# Nanobody substitutions against a bacterial PemK/MazF family toxin

The target is a bacterial type II toxin-antitoxin system toxin of the PemK/MazF family.

Target sequence: MSLFRFEQCQRRPVLIISNDDYNREFHDVVVCVLTSNQHKDSYSVALENDDLEIGVLPENSIVKAHKLFTIHQSKIIRKFSLVKDEYFEQVAAKIRNLIEQ

Starting nanobody (numbered sequentially, not by an antibody scheme): QVQLVESGGGLVQAGGSLRLSCAASGFTVRSNPMYWYRQAPGKEREWVAAIAKGDGITRYADSVKGRFTISRDNAKNTVYLQMNSLKPEDTAVYYCNVLIPVGDGELDEYWGQGTQVTVSA

This is the structural model for those sequences.
Amino acid sequence: MSLFRFEQCQRRPVLIISNDDYNREFHDVVVCVLTSNQHKDSYSVALENDDLEIGVLPENSIVKAHKLFTIHQSKIIRKFSLVKDEYFEQVAAKIRNLIEQ
Amino acid sequence: QVQLVESGGGLVQAGGSLRLSCAASGFTVRSNPMYWYRQAPGKEREWVAAIAKGDGITRYADSVKGRFTISRDNAKNTVYLQMNSLKPEDTAVYYCNVLIPVGDGELDEYWGQGTQVTVSA
């Protein structure tokens, strides 16, 4: 997970979902939105400290697998955590489900 | 104003120990996760250790596991990094960091000025 700066002191964490080959080739990365809002839907994947391999969460969060967008890599301020592979697969599965059919 | 002030760095021989301190003001270390990062010359800043809020879980980079310990003293509003069995590759500027939630999923990021740790062979 990484921080990006949207405006003045306001920063929103994102989960980078684009792979390393893509990220090396292009100036943008593809990300999913994180939110602290507890409203879940079928594309929500809860994120807790036990889902991290590296770092800790500032607050319990939800990854919205259907809220994808690209951001320029220069807007990634810092990586502060890394999710476990099994967690990432849950997000990837939701994304595949979104675009199938 | 949120402020983080690191201290305790210095020159030490390999195998030695140092304790870094991060004095915080403008927020409570009890209520926020705290992080240590380091940056060696010519390299990117890398994560070293984290402590979750409350009775928080601690996590460490693989390169420092078993040698470094992060802790906090809520009464002094201070976070520590105890560094044992130091190696030359631990040479870096060490930074204290906090991410403070400000609502709607957004975080404010604060850094200290850093403290130099130099480990000689």

All structures and binding changes described here are computational predictions, not experimental observations.

## Candidate 1: L99->D

The predicted effect of L99->D on binding is strongly detrimental. In the starting design, our first reference, this CDR3 leucine packs against target P58 and F80. The aspartate variant cannot be placed on the target with confidence, so we have no new contacts to read. A proline ring and a phenyl ring offer a carboxylate nothing in return for the water it would shed, which probably accounts for the loss. We keep the leucine.

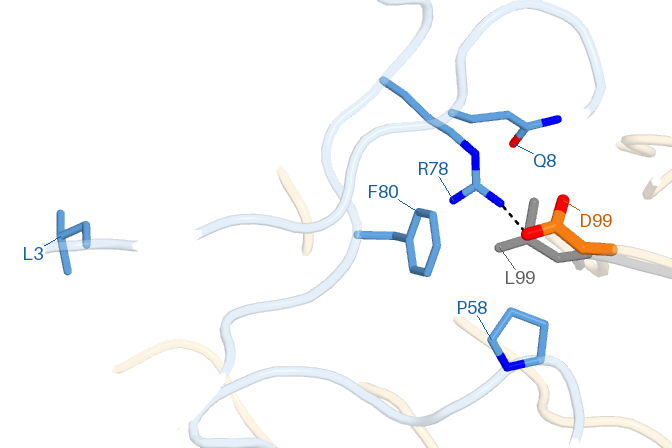
L99->D near target L3, P58, R78 and F80, with the old side chain in gray, the new one in orange and target residues in blue. In every panel, a dashed line is a polar contact in that particular model; only those that persist from model to model count as bonds in the text.

## Candidate 2: L99->V

L99->V is predicted to weaken binding to the target, and again there is no reliable docked structure. Valine preserves the hydrophobic character, but it is a carbon shorter and branches close to the backbone. I suspect it cannot span target P58 and F80 as leucine does. The reference is unchanged.

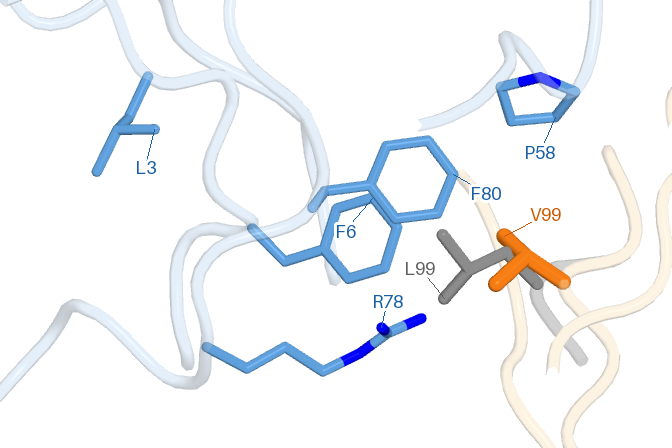
L99->V, shown with target L3, F6, P58, R78 and F80.

## Candidate 3: D108->E

Consider D108->E. Relative to the reference, predicted affinity is essentially neither raised nor lowered. The CDR3 aspartate has no consistent contact with the target, and the longer glutamate only grazes target C9 and Q10. Keeping the charge and adding a methylene apparently matters little at the edge of the interface. We stay with aspartate.

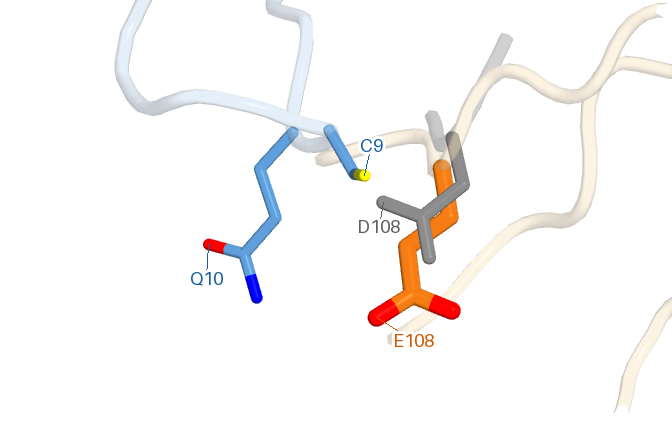
D108->E beside target C9 and Q10.

## Candidate 4: A50->L

A50->L greatly destabilizes the modelled complex. In the reference, this CDR2 alanine lies against G55 and V56 in a target loop, while the leucine variant has no trustworthy placement. A methyl group against a glycine suggests a very close approach, with little room for a branched side chain. Crowding is the likely problem, and we keep the alanine.

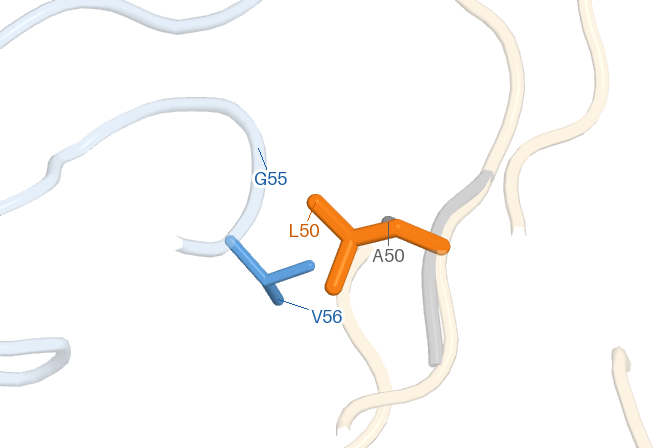
The A50->L variant laid onto the earlier design's pose, with target G55 and V56.

## Candidate 5: E109->D

The E109->D variant is predicted to bind better than the reference. Both acids at this CDR3 position pack against target R11 and form a salt bridge with target R78. The visible gain is over in CDR2, where binder R59 adds a hydrogen bond to the backbone of target L52.

The shorter side chain may hold the same ion pair with less flexibility, or let the nanobody settle a little differently, though the local contacts do not tell us. This candidate becomes the reference.

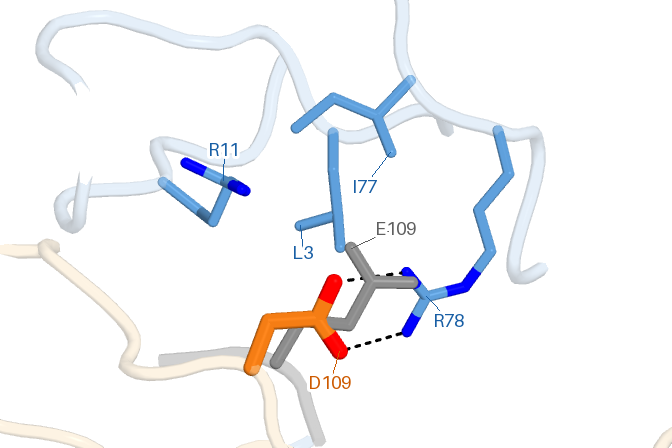
E109->D with target L3, R11, I77 and R78.

## Candidate 6: P33->M

The effect of P33->M on computed binding is severely unfavorable. The CDR1 proline packs against target P58, and with methionine the model finds no convincing arrangement of the complex. Binder L99, P101 and L107 also gather around that target proline, so a long side chain may have nowhere to go. The substitution is dropped.

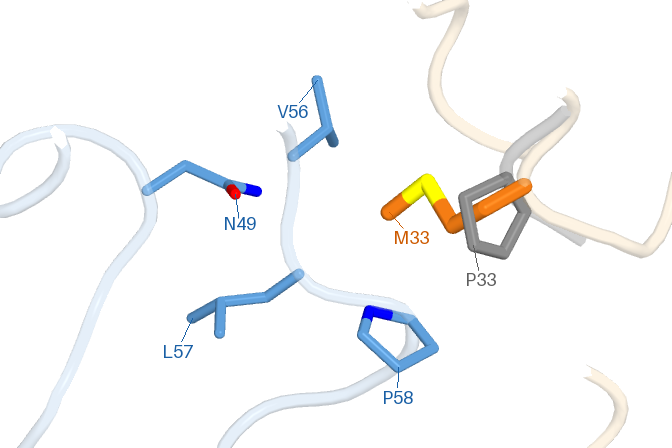
P33->M near target N49, V56, L57 and P58.

## Candidate 7: D109->T

D109->T weakens predicted binding. The aspartate packs on target R11 and pairs with target R78, whereas threonine makes only a glancing contact with R78. Binder E106 and D108 form new salt bridges with target R11, and binder Y37 gains a hydrogen bond to the backbone of target K79, but binder E106 loses its hydrogen bond to target Q10.

The neighboring acids seem unable to make up for the missing ion pair with R78. Since glutamate and aspartate both supply it, I read this as a position that needs a carboxylate. D109 stays.

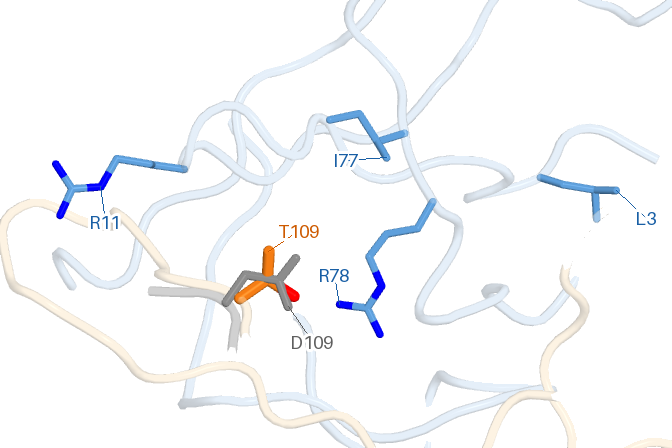
D109->T, shown with target L3, R11, I77 and R78.

## Candidate 8: L99->V

Consider L99->V again, now in the D109 background. Predicted affinity falls far below that of the reference. This time we have a structure to inspect: leucine touches target L3, P58 and F80, while valine holds only P58. Binder Y37 gains the hydrogen bond to the target K79 backbone, and binder E106 loses the one to target Q10.

Losing L3 and F80 supports the idea that valine is too short to fill this hydrophobic patch. We retain leucine.

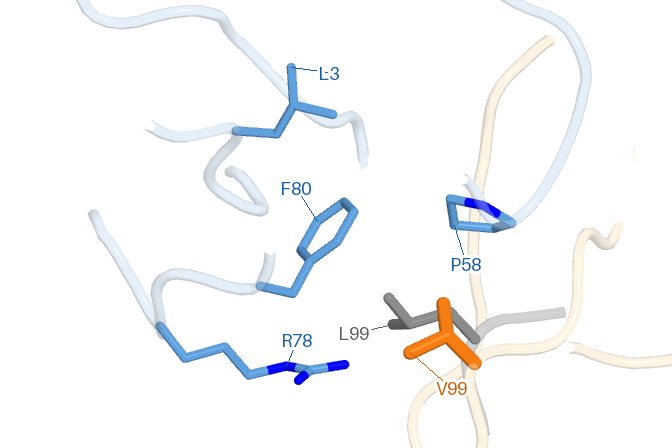
L99->V in the D109 background, with target L3, P58, R78 and F80.

## Candidate 9: L99->Y

L99->Y is expected to destabilize the complex. Tyrosine still packs on target P58 and adds a hydrogen bond to target R78, but it gives up leucine's contacts with target L3 and F80. Binder Y37 also loses its own hydrogen bond to R78, and binder E106 loses its bond to target Q10.

The new polar contact therefore looks more like an exchange than a gain. With a charged, a shorter and an aromatic replacement all faring worse, the site appears to select for leucine's shape as well as its hydrophobicity. The reference stands.

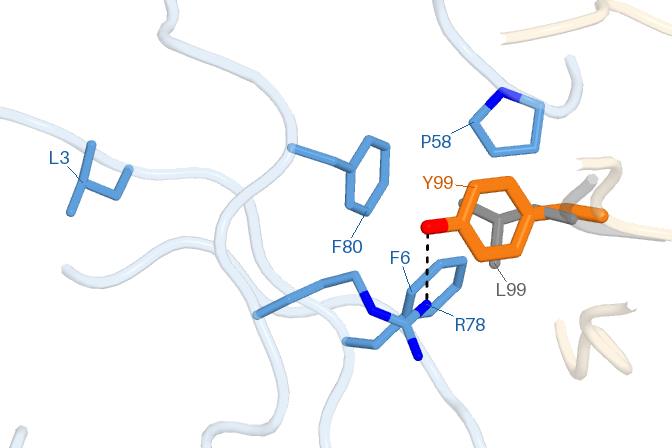
L99->Y among target L3, F6, P58, R78 and F80.

## Candidate 10: G105->M

The G105->M variant is predicted to bind less well than the reference. This CDR3 glycine makes a backbone hydrogen bond to target S36. Methionine packs on target P13, L34, T35, S36 and E59, and its backbone bonds to E59 instead. Binder D104 also picks up contacts with target T35 and S36.

Meanwhile, binder L99 comes off target P58 and binder R59 stops packing on target L52. My inference is that accommodating methionine shifts the loop and the nanobody, costing more in established packing than the new contacts repay. We keep glycine.

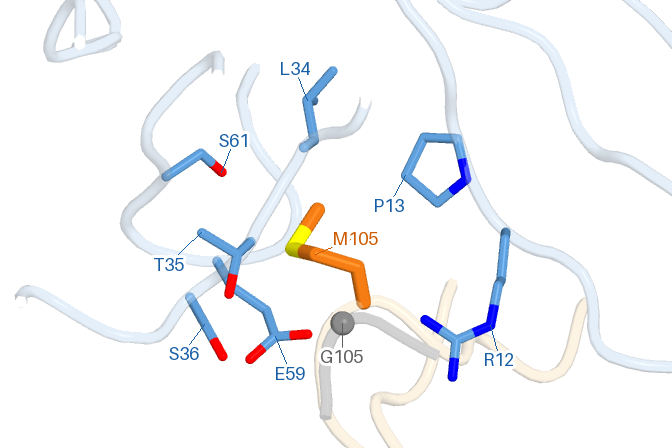
G105->M with target P13, L34, T35, S36 and E59.

## Candidate 11: P101->H

The predicted effect of P101->H on binding is detrimental. The CDR3 proline packs on target P58 and E59. Histidine keeps E59 and hydrogen-bonds to target S36, but leaves P58, while binder K53 gains a salt bridge with target E59.

Once more, added polar contacts accompany lost packing on P58 and a poorer result. Proline may also help by restraining the CDR3 backbone, and it stays in the reference.

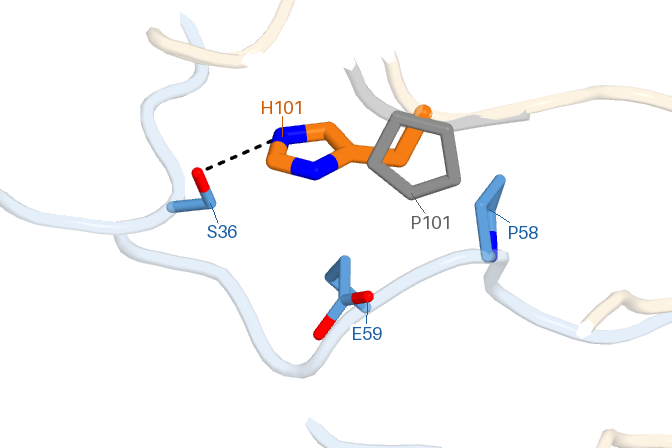
P101->H beside target S36, P58 and E59.

## Candidate 12: N97->K

N97->K sharply weakens modelled binding. The asparagine, at the base of CDR3, hydrogen-bonds to target R78, and the lysine variant yields no dependable complex. Lysine cannot accept a hydrogen bond from arginine and would bring a longer, positively charged side chain toward it. Repulsion and crowding are both plausible, and we keep asparagine.

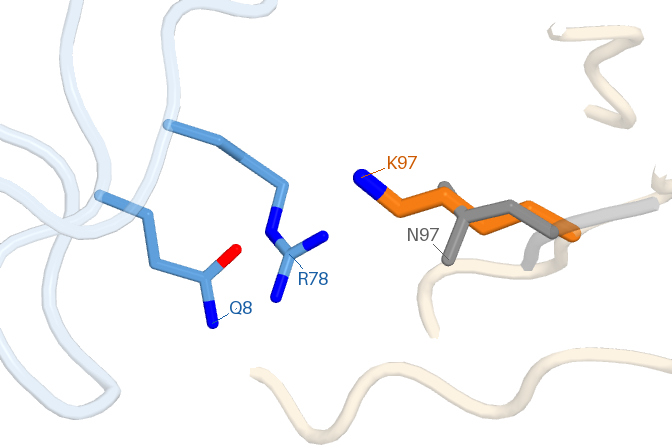
N97->K near target Q8 and R78.

## Candidate 13: L107->K

Consider L107->K. Relative to the reference, predicted affinity is greatly lowered. The CDR3 leucine pairs backbone to backbone with R11 in a target strand and packs on target P13 and P58. Lysine keeps all of this, adding a salt bridge to target E59 and a backbone hydrogen bond to target Q8.

Elsewhere, the binder gains contacts from Y37, L99 and E106 to target K79, Q8 and R11, respectively, but loses the hydrogen bonds from its R59 to target L52 and from its E106 to target Q10. These changes do not readily explain so large a loss. One possibility is the cost of partly burying a charge between the target prolines. The lysine is not carried forward.

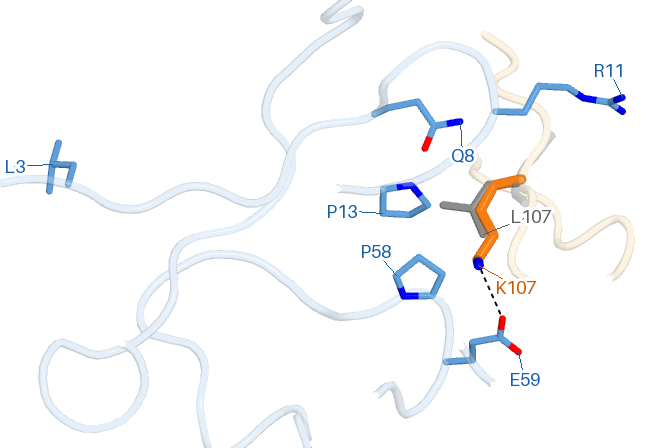
L107->K with target Q8, R11, P13, P58 and E59.

## Candidate 14: D108->S

D108->S stabilizes the predicted complex. Aspartate and serine each only brush target C9, so the contacts offer no explanation. Because glutamate made no real difference here earlier, the benefit may come from removing a charge between binder E106 and D109, or from a subtle change in loop conformation. This candidate becomes the reference.

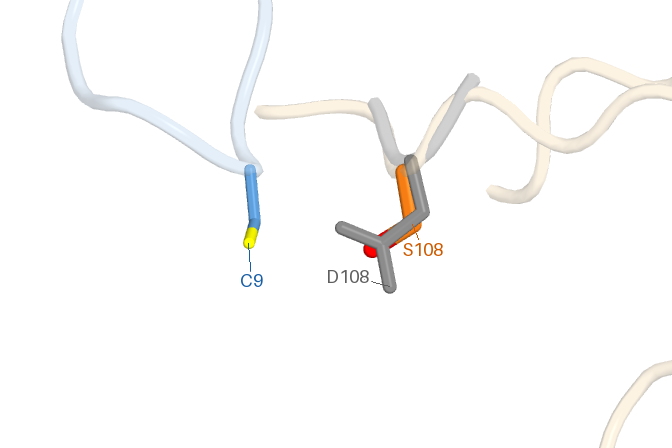
D108->S next to target C9.

## Candidate 15: L107->V

The L107->V variant is predicted to bind more tightly than the reference. Valine preserves the backbone pairing with target R11 and the packing on target P58, and in this comparison it packs against R11 where leucine touched target P13.

Beta-branched residues favor an extended backbone, which should suit a segment pairing with a target strand. Valine also keeps the site nonpolar, unlike lysine. The same exchange was costly at binder position 99, where reach seems to matter more. We carry V107 forward in the new reference.

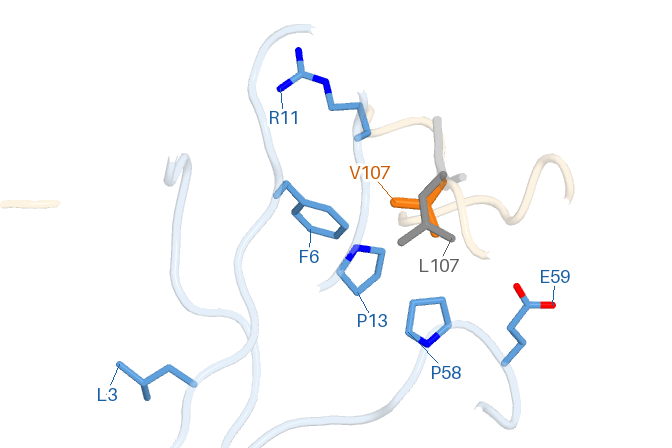
L107->V with target R11, P13, P58 and E59.

## Candidate 16: P33->A

The effect of P33->A on predicted binding is favorable. Proline packs on target P58, whereas alanine only skims target V56, L57 and P58, so added contact cannot be the reason. Taken with the heavy penalty for methionine, this suggests a tight spot where a small residue lets the surrounding binder side chains seat better. Freeing the CDR1 backbone could also contribute. The alanine is kept.

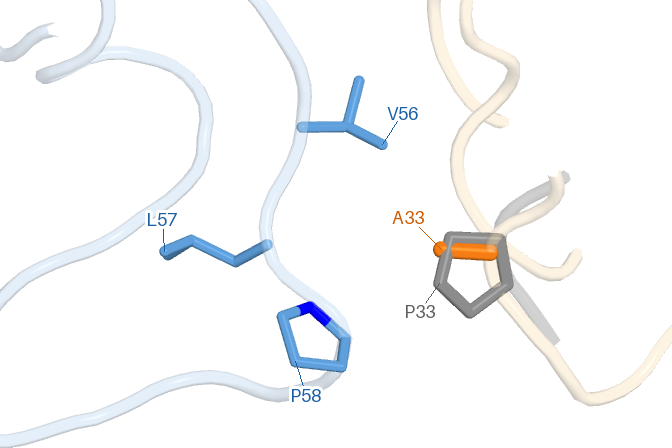
P33->A beside target V56, L57 and P58.

## The final design

The best design overall is candidate 16, which combines P33->A, L107->V, D108->S and E109->D. Its predicted binding is far better than that of the starting nanobody, and its interface is modelled with confidence.

Final sequence: QVQLVESGGGLVQAGGSLRLSCAASGFTVRSNAMYWYRQAPGKEREWVAAIAKGDGITRYADSVKGRFTISRDNAKNTVYLQMNSLKPEDTAVYYCNVLIPVGDGEVSDYWGQGTQVTVSA

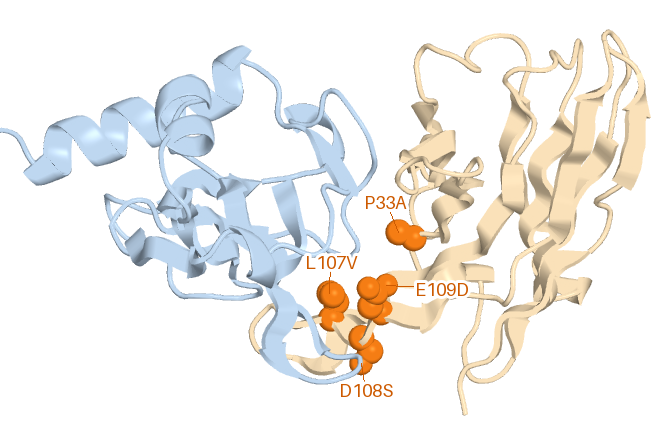
The whole final complex, with the target in pale blue, the binder in pale orange and the side chains that differ from the start as orange spheres.

## What this target wants from a binder

The predictions favor closely fitted nonpolar packing around target P58. That means leucine at binder position 99, reaching target L3 and F80 as well, with proline at 101 and valine at 107. The backbone of V107 pairs with target R11, while glycine at 105 preserves a backbone hydrogen bond to target S36.

The target's arginines are best met by acids and hydrogen-bond acceptors. In the final model, binder D109 bridges target R11 and R78, binder E106 pairs with target R12, and binder N97 and Y37 hydrogen-bond to R78, against which binder W111 packs. At 109, aspartate is favored over glutamate and over neutral threonine. The peripheral position 108 does better with serine than with an acid.

Along the target loop from I54 to P58, the predictions favor alanine at binder positions 33 and 50. Binder Y35, W47, A52 and R59 also engage this loop, though none was varied.

The predictions argue against bulk at binder positions 33, 50 and 105, lysine at 97 or 107, and a charged, shorter or aromatic residue at 99. New hydrogen bonds and salt bridges are no guarantee of better predicted binding, especially when they come at the expense of packing on target L3, P58 or F80.